# Nanobody binding to a bacterial DUF305 domain-containing protein

Target sequence: MRTSSLLVTLALGITILRTASPSNPEPTPDIALDQAMAAMHSAMAKIRCSGNPDADFARMMIPYHQGAIDMAKVELHFGKDLRLRRLAQEIIVTQQSEIQVMRAALEAYDLSSADPKRNNWCTP

Starting nanobody, numbered sequentially rather than by an antibody scheme: QVQLQESGGGLVQAGGSLRLSCAKSGRTLRTRFMGWFRQAPGKEREFVAAIDGSTGATNYADSVKGRFTILRDKGMNTAYLQMNSLEPEDTAVYYCAALLRPANDVFGEVFWGQGTQVTVSS

Folding the sequences together gives this model.
């Protein structure tokens, strides 16, 4: 079982756009997909289940959505099939909106006042 | 830093037309795509139209095909939504969104405008 640092690209104080150095080659498509998968799994490994099924759903689904968004960005960078590129555009924006809904719902579940019972990580 | 600003909303009679504009300002980033989304009261935000910054290909929701046209300037700093044959069910706040990225960055970030109201009276 791997313990990974939680790298939640949480949109708050610091919005750092990725900058490409001229000396670093672009990743190949397979490496870019692997990077998206690794980031998703790292974020999920840090999630603790609260026992509230709505909160646990939202906490787990946010990094899943972000992983799908990142893979769709890979399609838009490398892909040439217009149907798949169109689908990728819709995935990116629709699922980002769904993330915002889930984040708003999580704000309603103040962890210090909602359920004090600590559970294990949200992994089987 | 980077801002998206919608304009062109307003009140229009059913069957009428409006043209929305979305202008990107601030730091120059490449536009992977720009698009329009809308949210009617009590409903979820839904996709309307997008234009691919790389290919120029357009994509539309079924509910607006044939009535709406997305356009862009050559630099992809401004996207437009021409809305014809407007119906009362088109009433919503219309948001502009763009995926912007530095050169050679695979990922980039999505930016949103603050929205512009479109109201179609019957």

All structures and effects on binding described here are computed, not measured.

## CDR1, CDR2 and CDR3 contacts

Round 1. If the starting nanobody, the first template, receives Phe33Asp, Leu99Val and Val106Ile, it is predicted to bind far less strongly. In the template, Phe33 lies against target Leu76, Gln89, Ile92 and Val93, Leu99 meets target Lys73, and Val106 sits among target Pro27, Val74, His77 and Phe78. The variant cannot be placed reliably. A carboxylate on a largely hydrophobic patch is a plausible cause, but the mutations are not separated.

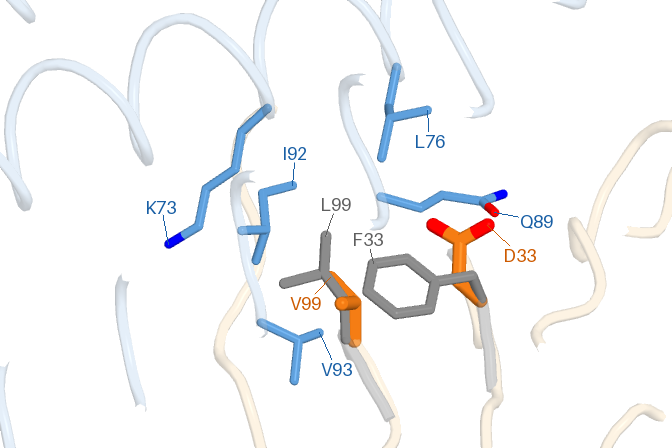
Phe33Asp and Leu99Val near target Lys73, Leu76 and Val93, with old side chains gray, new ones orange and target residues blue. Throughout, dashed lines are the polar contacts of just the one model drawn; some don't hold up in repeat predictions, and the text doesn't count them.

Round 2. Following Ala103Pro, predicted binding is essentially unaltered. Neither residue at this CDR3 position keeps a stable contact with the target, and the loop appears to tolerate proline's restricted backbone. The template is unchanged.

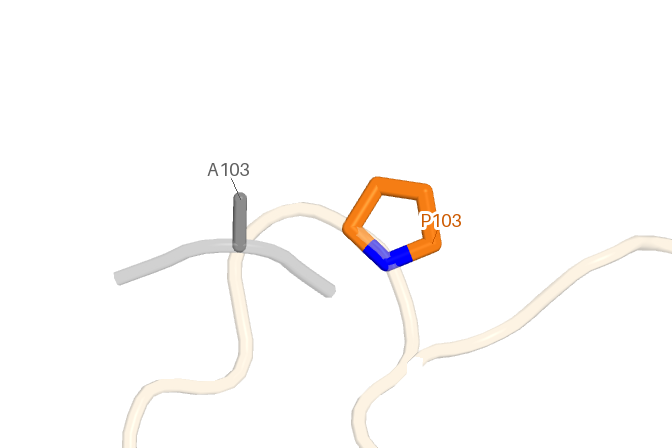
Ala103Pro, with no target residue near enough to draw.

Round 3. Asp52Ser with Val106Tyr seems to hurt predicted binding badly and is dropped. Asp52 in CDR2 forms a salt bridge with target Arg85 and a hydrogen bond to target Gln89. The variant has no dependable pose. Serine removes the charge and tyrosine may crowd the space valine fills, so either could be responsible.

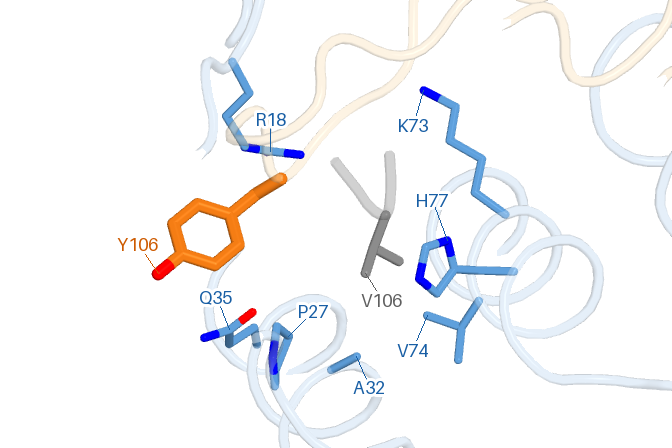
Val106Tyr among target Pro27, Val74 and His77.

Round 4. If the template takes Ser54Gln, Asn59Asp and Ala103Pro, it is expected to bind more strongly. Gln54 rests against target Arg85, which serine only grazes. Asp59 keeps asparagine's packing against target Arg86 and adds a salt bridge, while Pro103 still has no steady partner. Nearby, binder Phe47 shifts from target Glu90 to target Arg86, and binder Arg32 loses its contact with target Leu76. Since Ala103Pro alone is neutral, the gain probably comes from one or both CDR2 mutations engaging the target's arginines. All three enter the template.

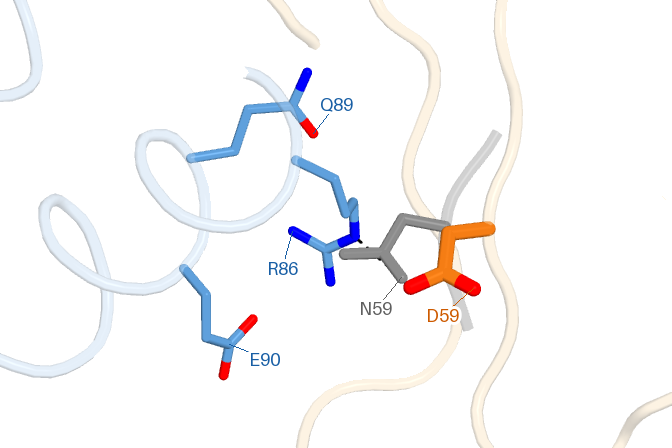
Asn59Asp beside target Arg86, Gln89 and Glu90.

Round 5. Following Asn104Trp and Gly108Ala in CDR3, predicted binding is sharply reduced, and neither is kept. Asn104 only brushes target Glu26, whereas the Gly108 backbone hydrogen-bonds to target Lys73. No reliable complex emerges. An added methyl group may disturb that backbone geometry, or the indole may be too large for the loop's surroundings.

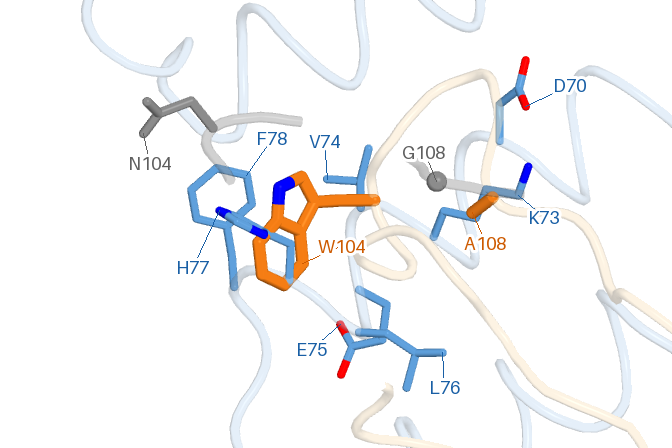
Asn104Trp and Gly108Ala with target Asp70, Lys73, Val74 and His77.

## Around target Leu76, Leu82 and Arg85

Round 6. Ala57Asp seems to do great harm to modelled binding, so alanine stays. This CDR2 residue sits just within reach of target Leu82, and the variant's placement is uncertain. Losing so faint a contact hardly explains the drop; the cost of putting a charge beside leucine might.

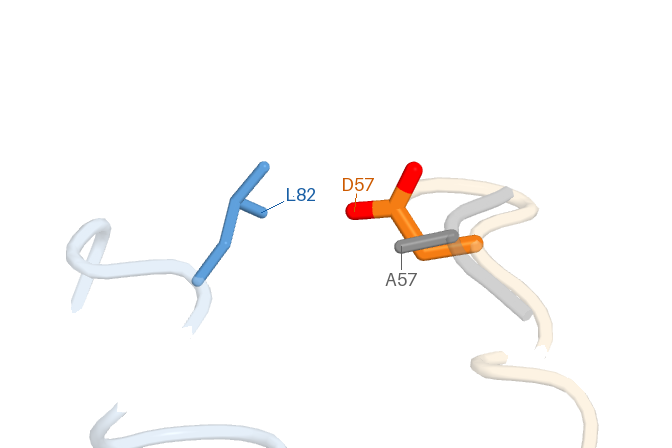
Ala57Asp next to target Leu82.

Round 7. If Phe33Lys is introduced, the nanobody is predicted to bind much more weakly. The template's CDR1 ring covers target Leu76, Gln89 and Val93, while the lysine variant finds no convincing pose. Together with round 1, this suggests that the patch prefers a hydrophobic side chain to either charge. Phe33 stays.

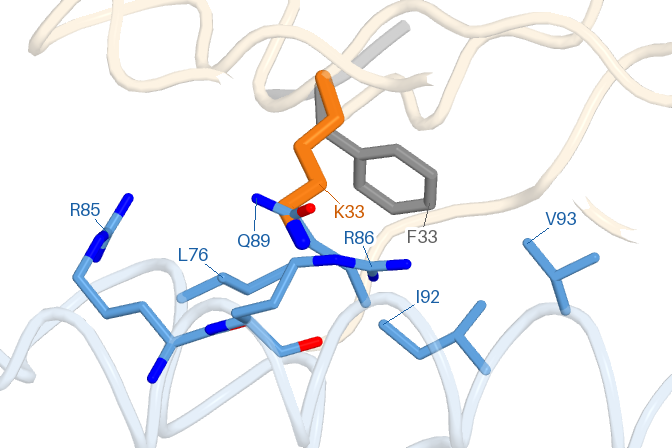
Phe33Lys facing target Leu76, Gln89, Ile92 and Val93.

Round 8. Following Asp52Gln, computed binding falls steeply, and aspartate is retained. The new contacts cannot be assigned. Glutamine can hydrogen-bond, but it is longer and cannot replace the salt bridge to target Arg85. Both replacements so far are uncharged, which points to a need for the short acidic side chain.

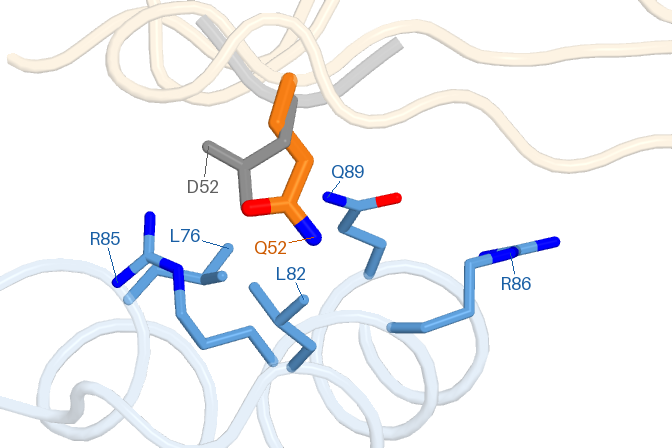
Asp52Gln near target Arg85 and Gln89.

## CDR3 against the target helices

Round 9. Val110Leu seems to help predicted binding and joins the template. Valine packs only against target Gln96, while leucine also reaches target Ile92 and Val93. Its extra carbon probably lets it cover more of this hydrophobic helix face. Binder framework residue Arg45 also gains a hydrogen bond to target Ser97.

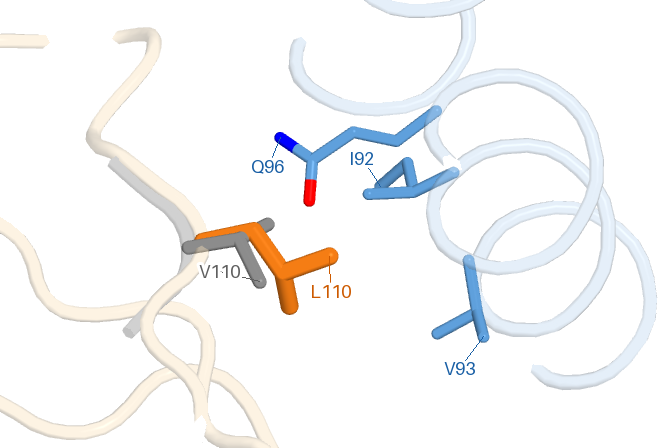
Val110Leu alongside target Ile92, Val93 and Gln96.

Round 10. If the template carries Val106Leu, it is expected to bind about as strongly. Leucine keeps valine's contacts with target Pro27 and His77 but loses target Val74, while binder Ala57 settles against target Leu82. The extra size appears to be tolerated without benefit, so Val106 remains.

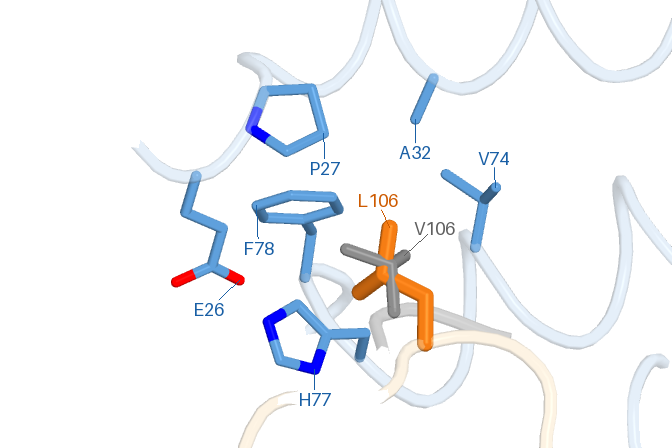
Val106Leu among target Pro27, Val74, His77 and Phe78.

Round 11. Following Leu99Asp, Val106Thr and Leu110Ser, predicted binding is greatly reduced, and the set is discarded. In the template, Leu99 leans on target Lys73, Val106 on target Pro27, Val74 and His77, and Leu110 on target Ile92, Val93 and Gln96. The variant lacks a trustworthy pose. Making all three polar probably strips away hydrophobic packing, though their individual shares are unknown.

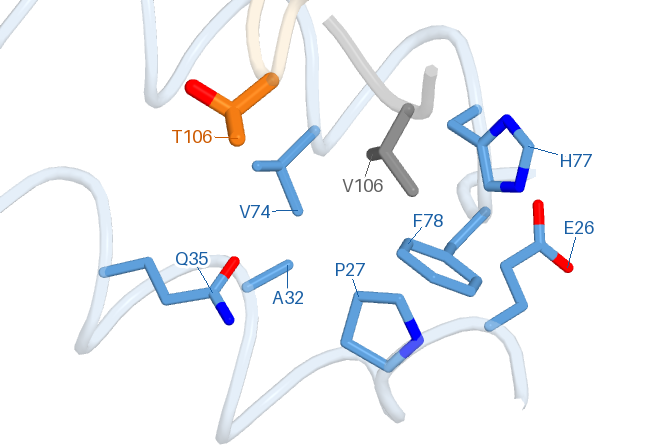
Val106Thr near target Pro27, Val74 and His77.

## Loop contacts from target His77 to Arg85 and beyond

Round 12. Gln54Tyr with Glu109Gln seems to hurt computed binding severely, leaving the template as it is. Gln54 lies against target Arg85, and Glu109 only skims target Lys73. The variant's contacts are unresolved. The ring may fit poorly, or neutralizing Glu109 may weaken a longer-range attraction to the lysine.

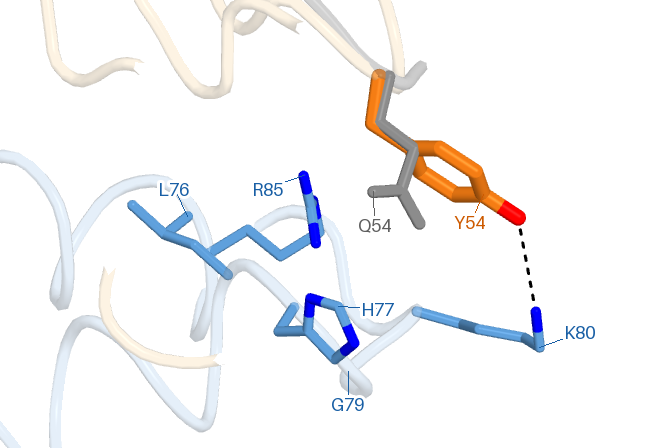
Gln54Tyr with target Leu76, Lys80 and Arg85.

Round 13. If Arg101Gln is made in CDR3, the nanobody is predicted to bind more strongly. Arginine packs against target His77, whereas glutamine hydrogen-bonds to it, suggesting that a shorter, neutral amide suits the imidazole better. Binder Thr55 meanwhile loses contact with target Arg85. Gln101 is carried forward.

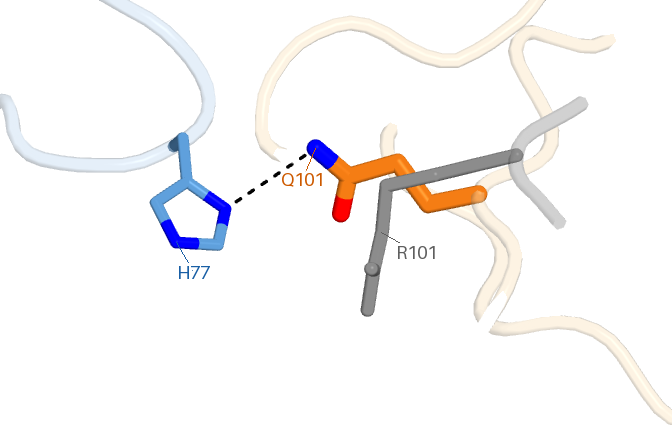
Arg101Gln beside target His77.

Round 14. Following Arg32Pro, Asp52Val and Leu110Met, modelled binding is far weaker, and none is adopted. Arg32 packs against target His77 and hydrogen-bonds to it, including to its backbone. Asp52 pairs with target Arg85 and Gln89, and Leu110 covers target Ile92 and Val93. No credible pose is found. Proline and valine cannot supply those polar side-chain interactions, which may explain the loss; methionine's own effect is unknown.

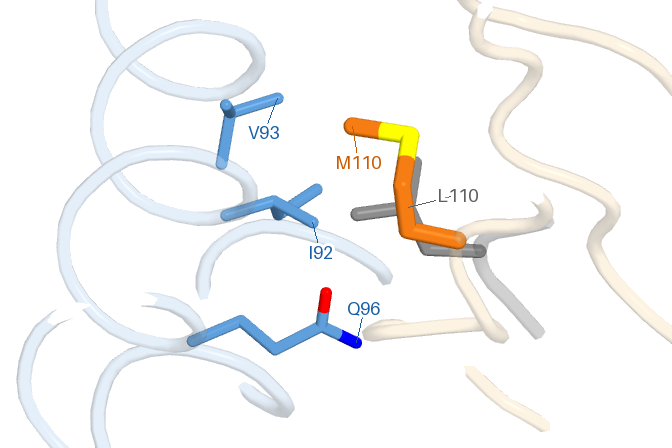
Leu110Met by target Ile92, Val93 and Gln96.

Round 15. Thr55Tyr with Asn104Gly seems to improve predicted binding, and both enter the template. Threonine contacts only target Leu82, while tyrosine spans target Lys80, Leu82 and Arg85. Binder Ala57 also comes to rest on that leucine. Gly104 gives up asparagine's glancing contacts with target Pro22, Asn24 and Glu26. An aromatic ring lying across leucine and the long stems of basic residues is the likelier source of the gain, but a change in CDR3 flexibility could contribute.

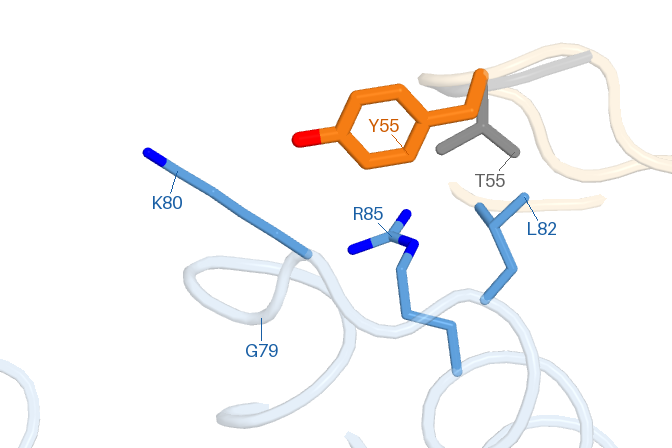
Thr55Tyr with target Gly79, Lys80, Leu82 and Arg85.

Round 16. If Ala57Met and Gly108Tyr are added, the nanobody is expected to bind far less strongly. Ala57 now sits against target Leu82, and the Gly108 backbone still hydrogen-bonds to target Lys73. The variant cannot be positioned with confidence and is dropped. As rounds 5 and 6 also suggest, one or both sites may lack room for a larger residue.

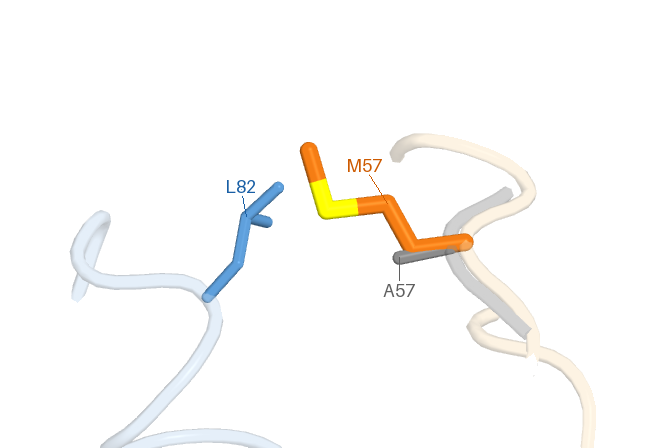
Ala57Met next to target Leu82.

## The interface as a whole

The best design is the template from round 15, which is predicted to bind far more strongly than the starting nanobody and has a confidently modelled interface. It carries Ser54Gln, Thr55Tyr, Asn59Asp, Arg101Gln, Ala103Pro, Asn104Gly and Val110Leu.

Final sequence: QVQLQESGGGLVQAGGSLRLSCAKSGRTLRTRFMGWFRQAPGKEREFVAAIDGQYGATDYADSVKGRFTILRDKGMNTAYLQMNSLEPEDTAVYYCAALLQPPGDVFGELFWGQGTQVTVSS

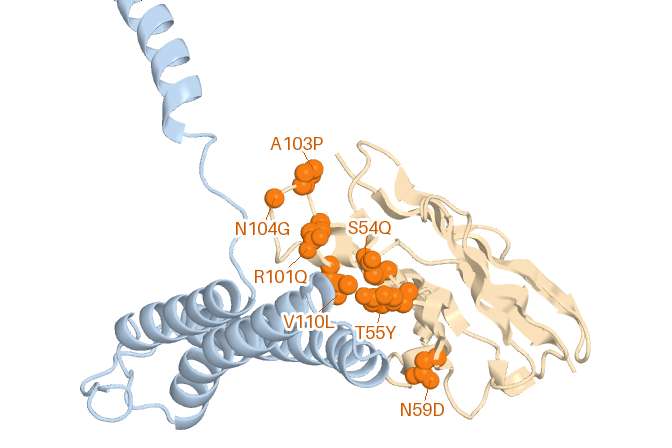
The final complex, with the target pale blue, the binder pale orange and side chains that differ from the start as orange spheres.

The predictions favor a binder that meets the target's basic residues with acids: Asp52 opposite target Arg85 and Asp59 opposite target Arg86. Beside them, they favor a design with an aromatic residue at binder position 55, over target Lys80 and Leu82, although the mutations at 55 and 59 are only tested in combinations.

Hydrophobic cover is favored on target Leu76, Ile92 and Val93, supplied by binder Phe33 and Leu110 with framework Phe37 and Trp112. Target His77 suits hydrogen-bonding partners, binder Arg32 and Gln101, with valine or leucine alongside at position 106. Binder Leu99, Phe107 and the Gly108 backbone hold target Lys73.

The predictions disfavor a charge at binder position 33, an acid at 57 and loss of the acid at 52. With less certainty, since the evidence comes from combined mutations, they also argue against enlarging Ala57 or Gly108 and against making binder positions 99, 106 and 110 polar.